A binder for this site has to satisfy two kinds of chemistry at once. The target, killer cell lectin-like receptor subfamily B member 1, presents a greasy loop patch around Leu83, Pro84 and Phe86, which calls for nonpolar or aromatic side chains. Beside it sit charged residues, among them Asp88 and Asp105 but also Lys81, Lys90 and Arg44, and burying a charge without a partner is costly. Structures and outcomes alike were computed, not measured, so every effect on binding described here is a prediction.

Target sequence: MHWQQIRDKCLYFHESSKSWNDSPADCSTRESSLLLIQDGEELRLIQNLINKEGILFGIGLNFTLSEKSWKWVNGSFLNSKILPIFGDAKEDCCVYISKTQCISDYCAAENRWICQKELKPVRNKGIYSSN

The binder was a small helical protein of 72 residues, and two of its helices faced the target. Helix 1 placed Arg16, Gln20, Ala24, Leu27 and Trp31 along the site; helix 2 placed Gln51, Tyr52, Lys54, Phe55, Tyr58 and Lys62 there. This sequence was the first template, and each design changed one residue of the template then in force.

Starting binder sequence: MATPAERARARRQLERFDRQERHAAELYREWVALLEEEGADGEEFAYVGEQYVKFREYLDRKRERVRRRYGL

Co-folded model of the target and the binder:
Amino acid sequence: MHWQQIRDKCLYFHESSKSWNDSPADCSTRESSLLLIQDGEELRLIQNLINKEGILFGIGLNFTLSEKSWKWVNGSFLNSKILPIFGDAKEDCCVYISKTQCISDYCAAENRWICQKELKPVRNKGIYSSN
Amino acid sequence: MATPAERARARRQLERFDRQERHAAELYREWVALLEEEGADGEEFAYVGEQYVKFREYLDRKRERVRRRYGL
């Protein structure tokens, strides 16, 4: 229900724990996609929104076997110097964050996730509730 | 009362956690070396160290869960 703003995007913290594999479809039903993190400052801002220690949220980053690297769901590759990802770097692994961690684990592991969507930067005819 | 097959699967899971911990130690050392080369400050070292410690605690929780489930 609650979207929270960070920079130019809004985040939804999904509260039920399910497989990461379910998260793209869930985010799509909310007209959004899995979280992409642009840099370390953004990661810190997002982690500051997480209030409870030890709760993991899947993000839009998983291991691509054909390229043997971490890849964002938008197709970009992770620059490994942005953050350490503790855990296996292999097939069927996905990335999760908590207030203090960034780790990998099996995509089948049941955790929450974070969806994102861009803020609507222009207020035009559709800004009234008359829609 | 876990069966012998179930205990064997549980032990393989525990071995995987051990491998993950060894790999995490290697990654931690690599990151520390990178930070030293770049002349990073103490806060950056502390951040990576905290990530490493928290990951070991995460693995310990997974070990505990497996051991409880299968009576090990």

The first edit was Tyr52 to Leu, on helix 2. Tyr52 lay against the target's Phe86, ring near ring. The design was a poorer predicted binder, so the template stayed as it was. Leu52 still touched Phe86; the loss of an aromatic partner may have mattered, but the contacts alone did not settle it.

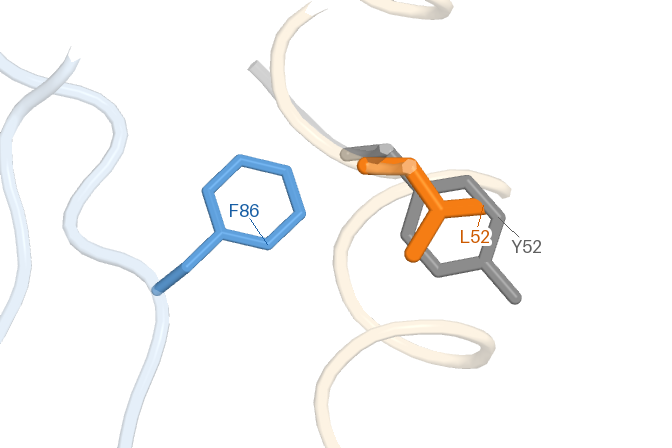
Tyr52 to Leu, with the old side chain in gray, the new one in orange and the target's Phe86 in blue. These views use one predicted model apiece and draw its polar contacts as dashes; only those that persist from model to model count as bonds in the text.

The next design carried Val48 to Thr, also on helix 2. Val48 sat at the margin, only just reaching Phe86. The edit was predicted to be tolerated, with affinity about level, and the template was kept. Thr48 had no steady contact with the target, while the binder's Trp31 picked up Ile82. So little had rested on Val48 that a small polar replacement probably had little to disturb.

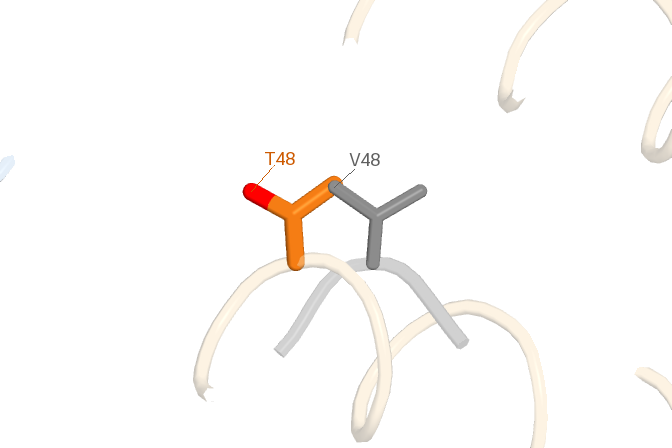
Val48 to Thr, with no target residue close enough to be drawn.

Gln51 to Leu came next. Gln51 packed on the target's Phe86 and Gln101, and its side chain hydrogen-bonded to the backbone of Thr100 and Cys102. The edit was predicted to be severely damaging, and the template did not change. The modelling could not settle on a reliable bound arrangement, so there were no new contacts to read. One likely factor is that leucine cannot form the hydrogen bonds that glutamine made.

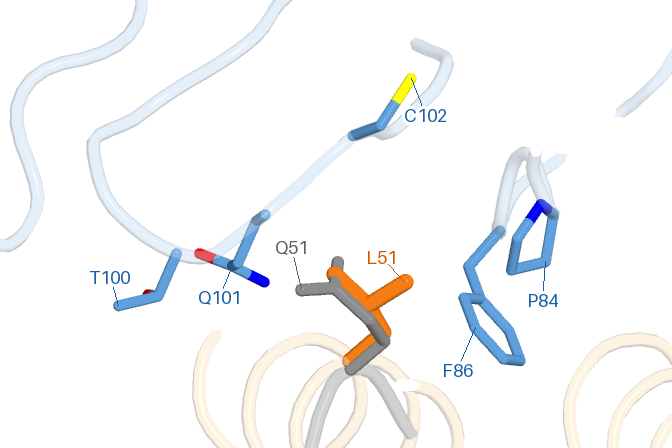
Gln51 to Leu, the variant laid onto the earlier design's pose, with the target's Pro84, Phe86, Thr100, Gln101 and Cys102.

On helix 1, Trp31 to Lys was tried. Trp31 covered the target's Ser80, Lys81, Leu83 and Pro84. Predicted affinity was roughly unchanged, and the template was retained. The binder had moved, though: Lys31 now lay against Phe86, Gln20 hydrogen-bonded to Asp105, and His23 hydrogen-bonded to Asp88, while Arg16 lost its salt bridge with Asp88. New polar contacts may have offset the lost ones, so this result described a different pose more than a like-for-like swap.

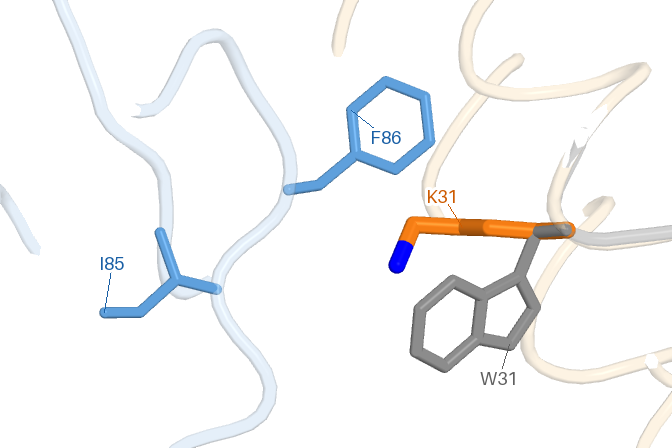
Trp31 to Lys, the old binder laid onto the new pose, with the target's Ile85 and Phe86.

The following design changed Tyr47 to Arg, near the start of helix 2. Tyr47 made only slight contact with the target's Leu43 and Gln47. This design was predicted to bind more tightly, and it became the template. Arg47 packed on the target's Arg44, although the two carry like charges. The charge itself should have counted against it, so the gain, if real, more plausibly came from the long side chain's added contact.

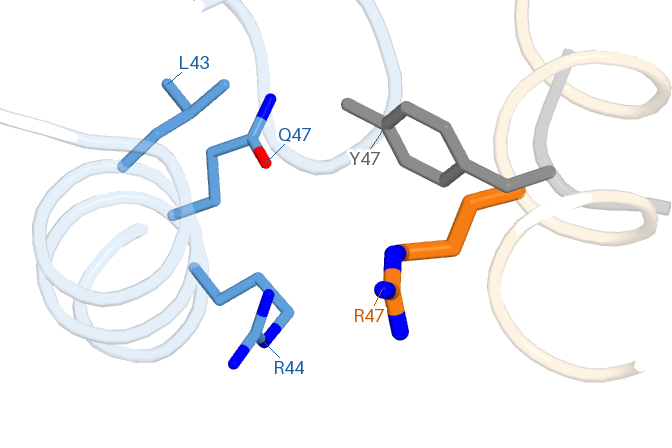
Tyr47 to Arg, with the target's Leu43, Arg44 and Gln47.

Lys62 to His was made toward the far end of helix 2. Lys62 formed a salt bridge with the target's Asp105. The design was predicted to bind far more weakly, and the template stood. His62 had no steady contact with the target, and Gln20's hydrogen bond to Asp88 disappeared as well. Histidine is shorter than lysine and mostly uncharged at neutral pH, which probably left Asp105 without its partner.

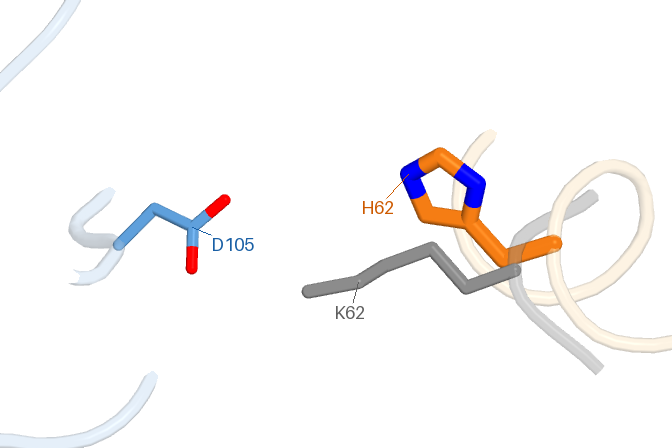
Lys62 to His, with the target's Asp105.

Glu15 to Ala removed a charge from helix 1. Glu15 had no steady contact with the target. The edit was predicted to be tolerated, with no real change, and the template remained. Ala15 made no steady contact either, which fits a position that faces away from the interface chemistry.

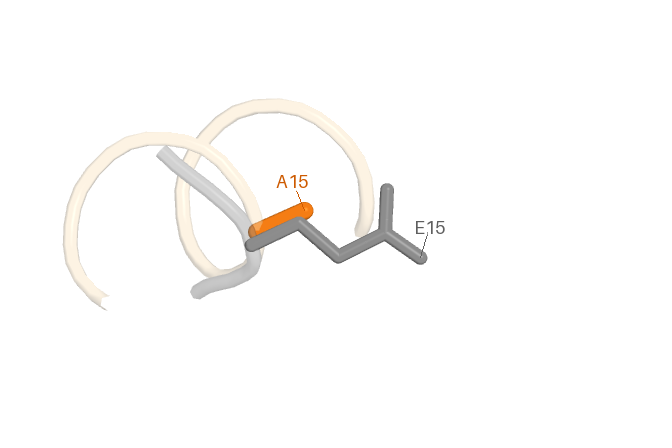
Glu15 to Ala, with no target residue close enough to be drawn.

Position 52 came up again, this time as Tyr52 to Ala. As before, Tyr52 packed on Phe86. Predicted affinity stayed about the same, and the template was not replaced. Ala52 still touched Phe86. Set beside the poorer leucine design, this is awkward: neither size nor aromaticity orders the three residues neatly, and the contacts do not say why leucine fared worse than alanine.

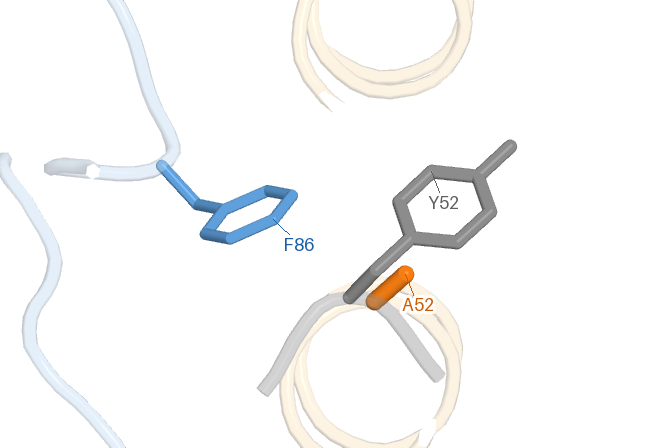
Tyr52 to Ala, with the target's Phe86.

Leu34 to Val followed, at the end of helix 1. Leu34 packed on the target's Lys81. Predicted affinity decreased, and the template was kept. Val34 no longer held a steady contact; valine is shorter, and probably could not reach the nonpolar part of the lysine side chain.

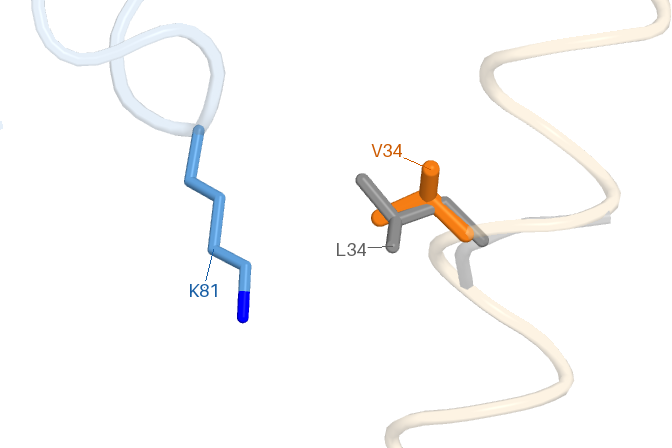
Leu34 to Val, with the target's Lys81.

Ala24 to Pro was placed in the middle of helix 1, where Ala24 packed on Phe86. The design was a much poorer predicted binder, and the template held. No dependable bound arrangement emerged. Proline fits badly inside a helix, so the damage probably reached beyond this one contact to the shape of the helix itself.

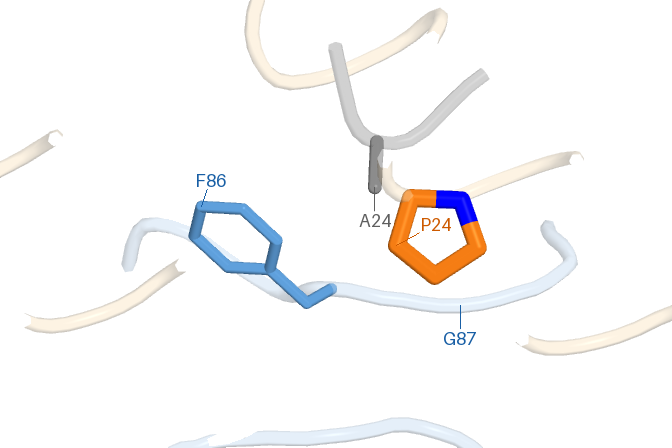
Ala24 to Pro, with the target's Phe86 and Gly87.

Position 51 returned with Gln51 to Met. In this template Gln51 packed on Phe86, without the hydrogen bonds seen at the start. The edit was predicted to be advantageous, and the design became the new template. Met51 packed on Leu43, Pro84 and Phe86; elsewhere Leu27 reached Ile85, Trp31 reached Ile82, and Arg47 hydrogen-bonded to the target's Asn48. A long, nonpolar side chain probably suited this greasy patch. Nonpolar character was not enough by itself, since leucine had failed here in the earlier template.

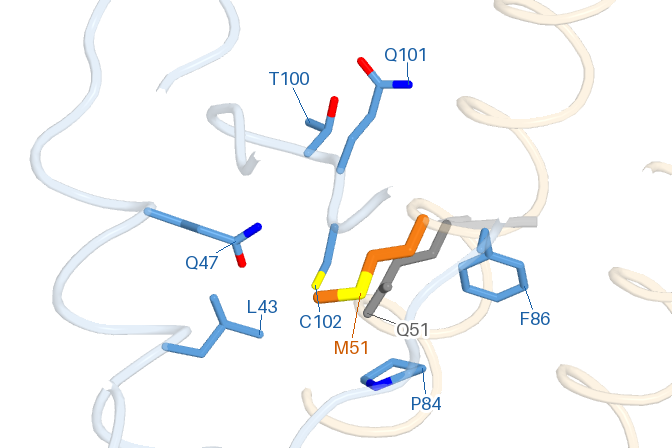
Gln51 to Met, with the target's Leu43, Gln47, Pro84, Phe86, Thr100, Gln101 and Cys102.

Phe55 to Val was the next edit on helix 2. Phe55 packed on the target's Phe86, Gly87 and Ile103. The edit was predicted to be highly damaging, and the template stayed. The model gave no trustworthy pose. Valine is nonpolar too, but much smaller and not aromatic, so it probably left the space beside Phe86 poorly filled.

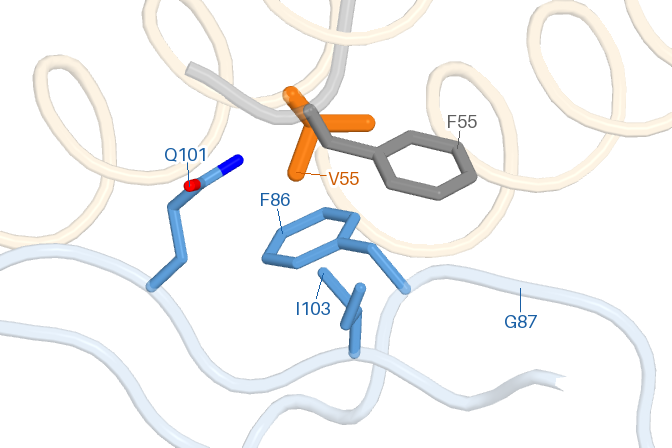
Phe55 to Val, with the target's Phe86, Gly87, Gln101 and Ile103.

Trp31 to Ile revisited helix 1. Trp31 now packed on Lys81, Ile82, Leu83 and Pro84. Predicted affinity fell steeply, and the template was unchanged. No reliable pose was found. Isoleucine is greasy but far smaller than tryptophan, and probably could not cover the same surface. Lysine had been tolerated here only in a shifted pose.

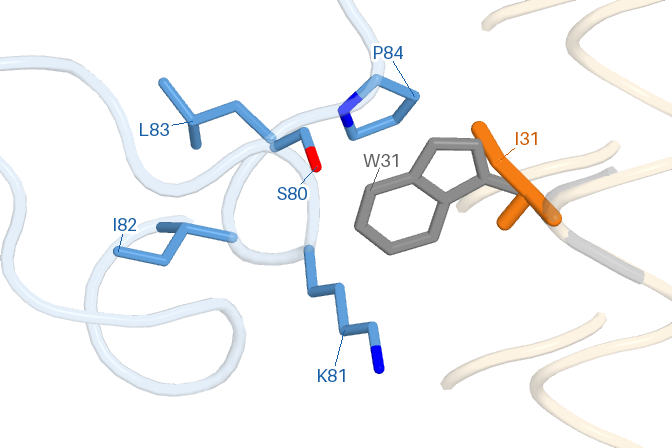
Trp31 to Ile, the variant laid onto the earlier design's pose, with the target's Ser80, Lys81, Ile82, Leu83 and Pro84.

Glu50 to Asp kept the charge and shortened the side chain. Glu50 packed on the target's Thr100 and sat near its Glu53, a like charge. The design was predicted to bind more weakly, and the template was retained. Asp50 scarcely met Thr100; Arg16 gained a salt bridge with Asp105, while Arg47 lost its hydrogen bond to Asn48. The shorter reach is the likeliest reason.

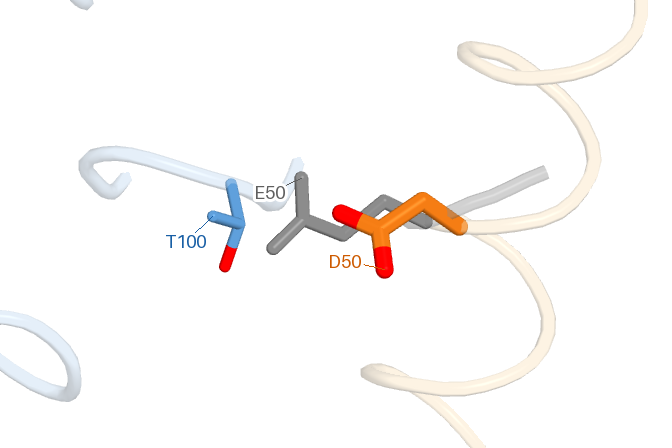
Glu50 to Asp, with the target's Thr100.

Met1 to Gly altered the flexible start of the chain. Met1 had no steady contact with the target. This was a better predicted binder, and it took over as the template. Gly1 touched nothing either, and Arg47's hydrogen bond to Asn48 was lost. The contacts offer no explanation for the gain.

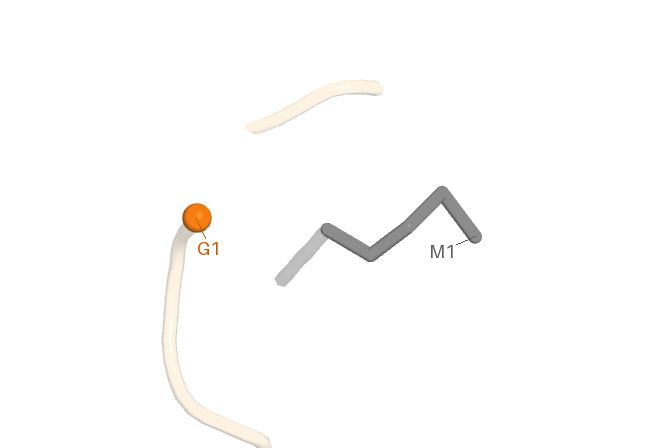
Met1 to Gly, with no target residue close enough to be drawn.

Gln20 to Asn was then made on helix 1. Gln20 hydrogen-bonded to the target's Asp88 and packed on it. The edit was predicted to be damaging, and the template stood. Asn20 carries the same amide group on a shorter side chain, and it only grazed Asp88, so length was probably the problem.

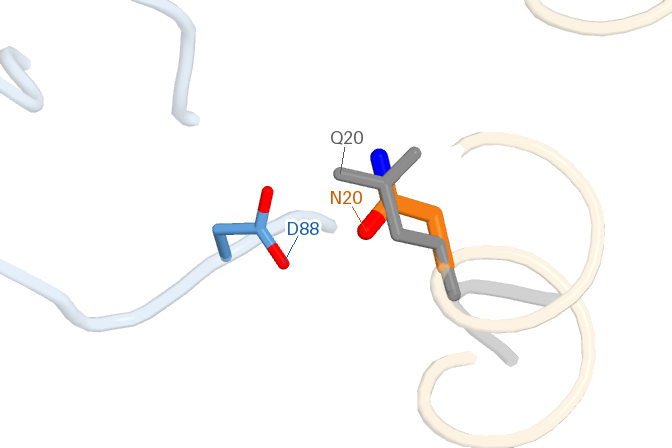
Gln20 to Asn, with the target's Asp88.

Met51 to Gln reversed an earlier edit in the current template. Met51 packed on Pro84 and Phe86. The design was predicted to bind far more weakly, and the template was kept. Gln51 held Phe86 but lost Pro84, in keeping with the idea that a polar side chain suits this patch less well.

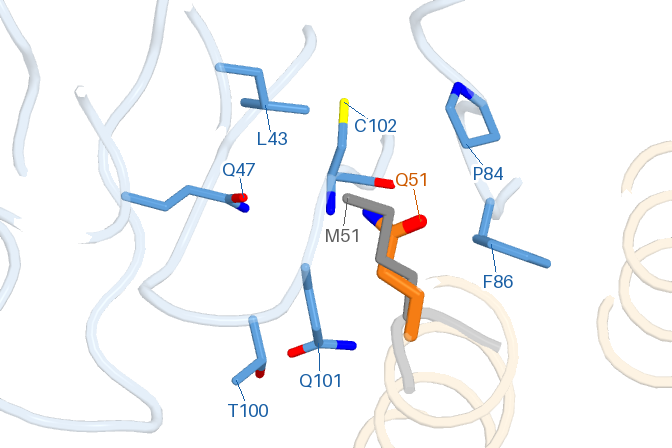
Met51 to Gln, with the target's Leu43, Gln47, Pro84, Phe86, Thr100, Gln101 and Cys102.

The best design therefore carried Tyr47 to Arg, Gln51 to Met and Met1 to Gly, and it was predicted to bind far more tightly than the starting binder.

Best binder sequence: GATPAERARARRQLERFDRQERHAAELYREWVALLEEEGADGEEFARVGEMYVKFREYLDRKRERVRRRYGL

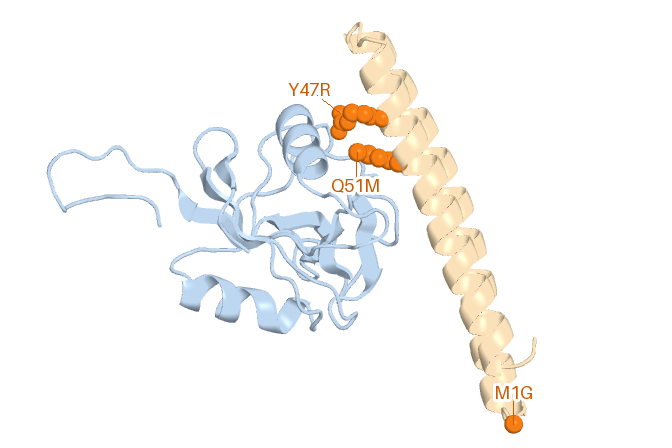
The whole final complex, with the target in pale blue, the binder in pale orange, and the side chains that differ from the start as orange spheres.

What does this target want from a binder? The predictions favor a greasy center with charged and polar partners around it. Against Phe86 and its neighbors, they favor keeping Phe55 and Trp31 large and aromatic; valine and isoleucine were too costly there. At position 51 they favor methionine over glutamine, and they warn that leucine is no safe substitute, although it was tried only in the first template. Position 52 is less demanding: tyrosine and alanine came out level, while leucine did worse for unclear reasons.

Around that center, the predictions favor a lysine at 62 to pair with Asp105, and side chains long enough to reach at 20, 34 and 50, where glutamine, leucine and glutamate each lost ground when shortened. Arginine at 47 was favored despite nearby Arg44, so a like charge is a caution here, not a veto. Arg16, facing Asp88, and Tyr58, facing Asp105, look useful from their contacts, but neither was tested by an edit. The main things to avoid are proline within helix 1, small replacements for the large aromatics, and the loss of the positive charge facing Asp105. The gain from glycine at position 1 is best treated as an observation without a rule.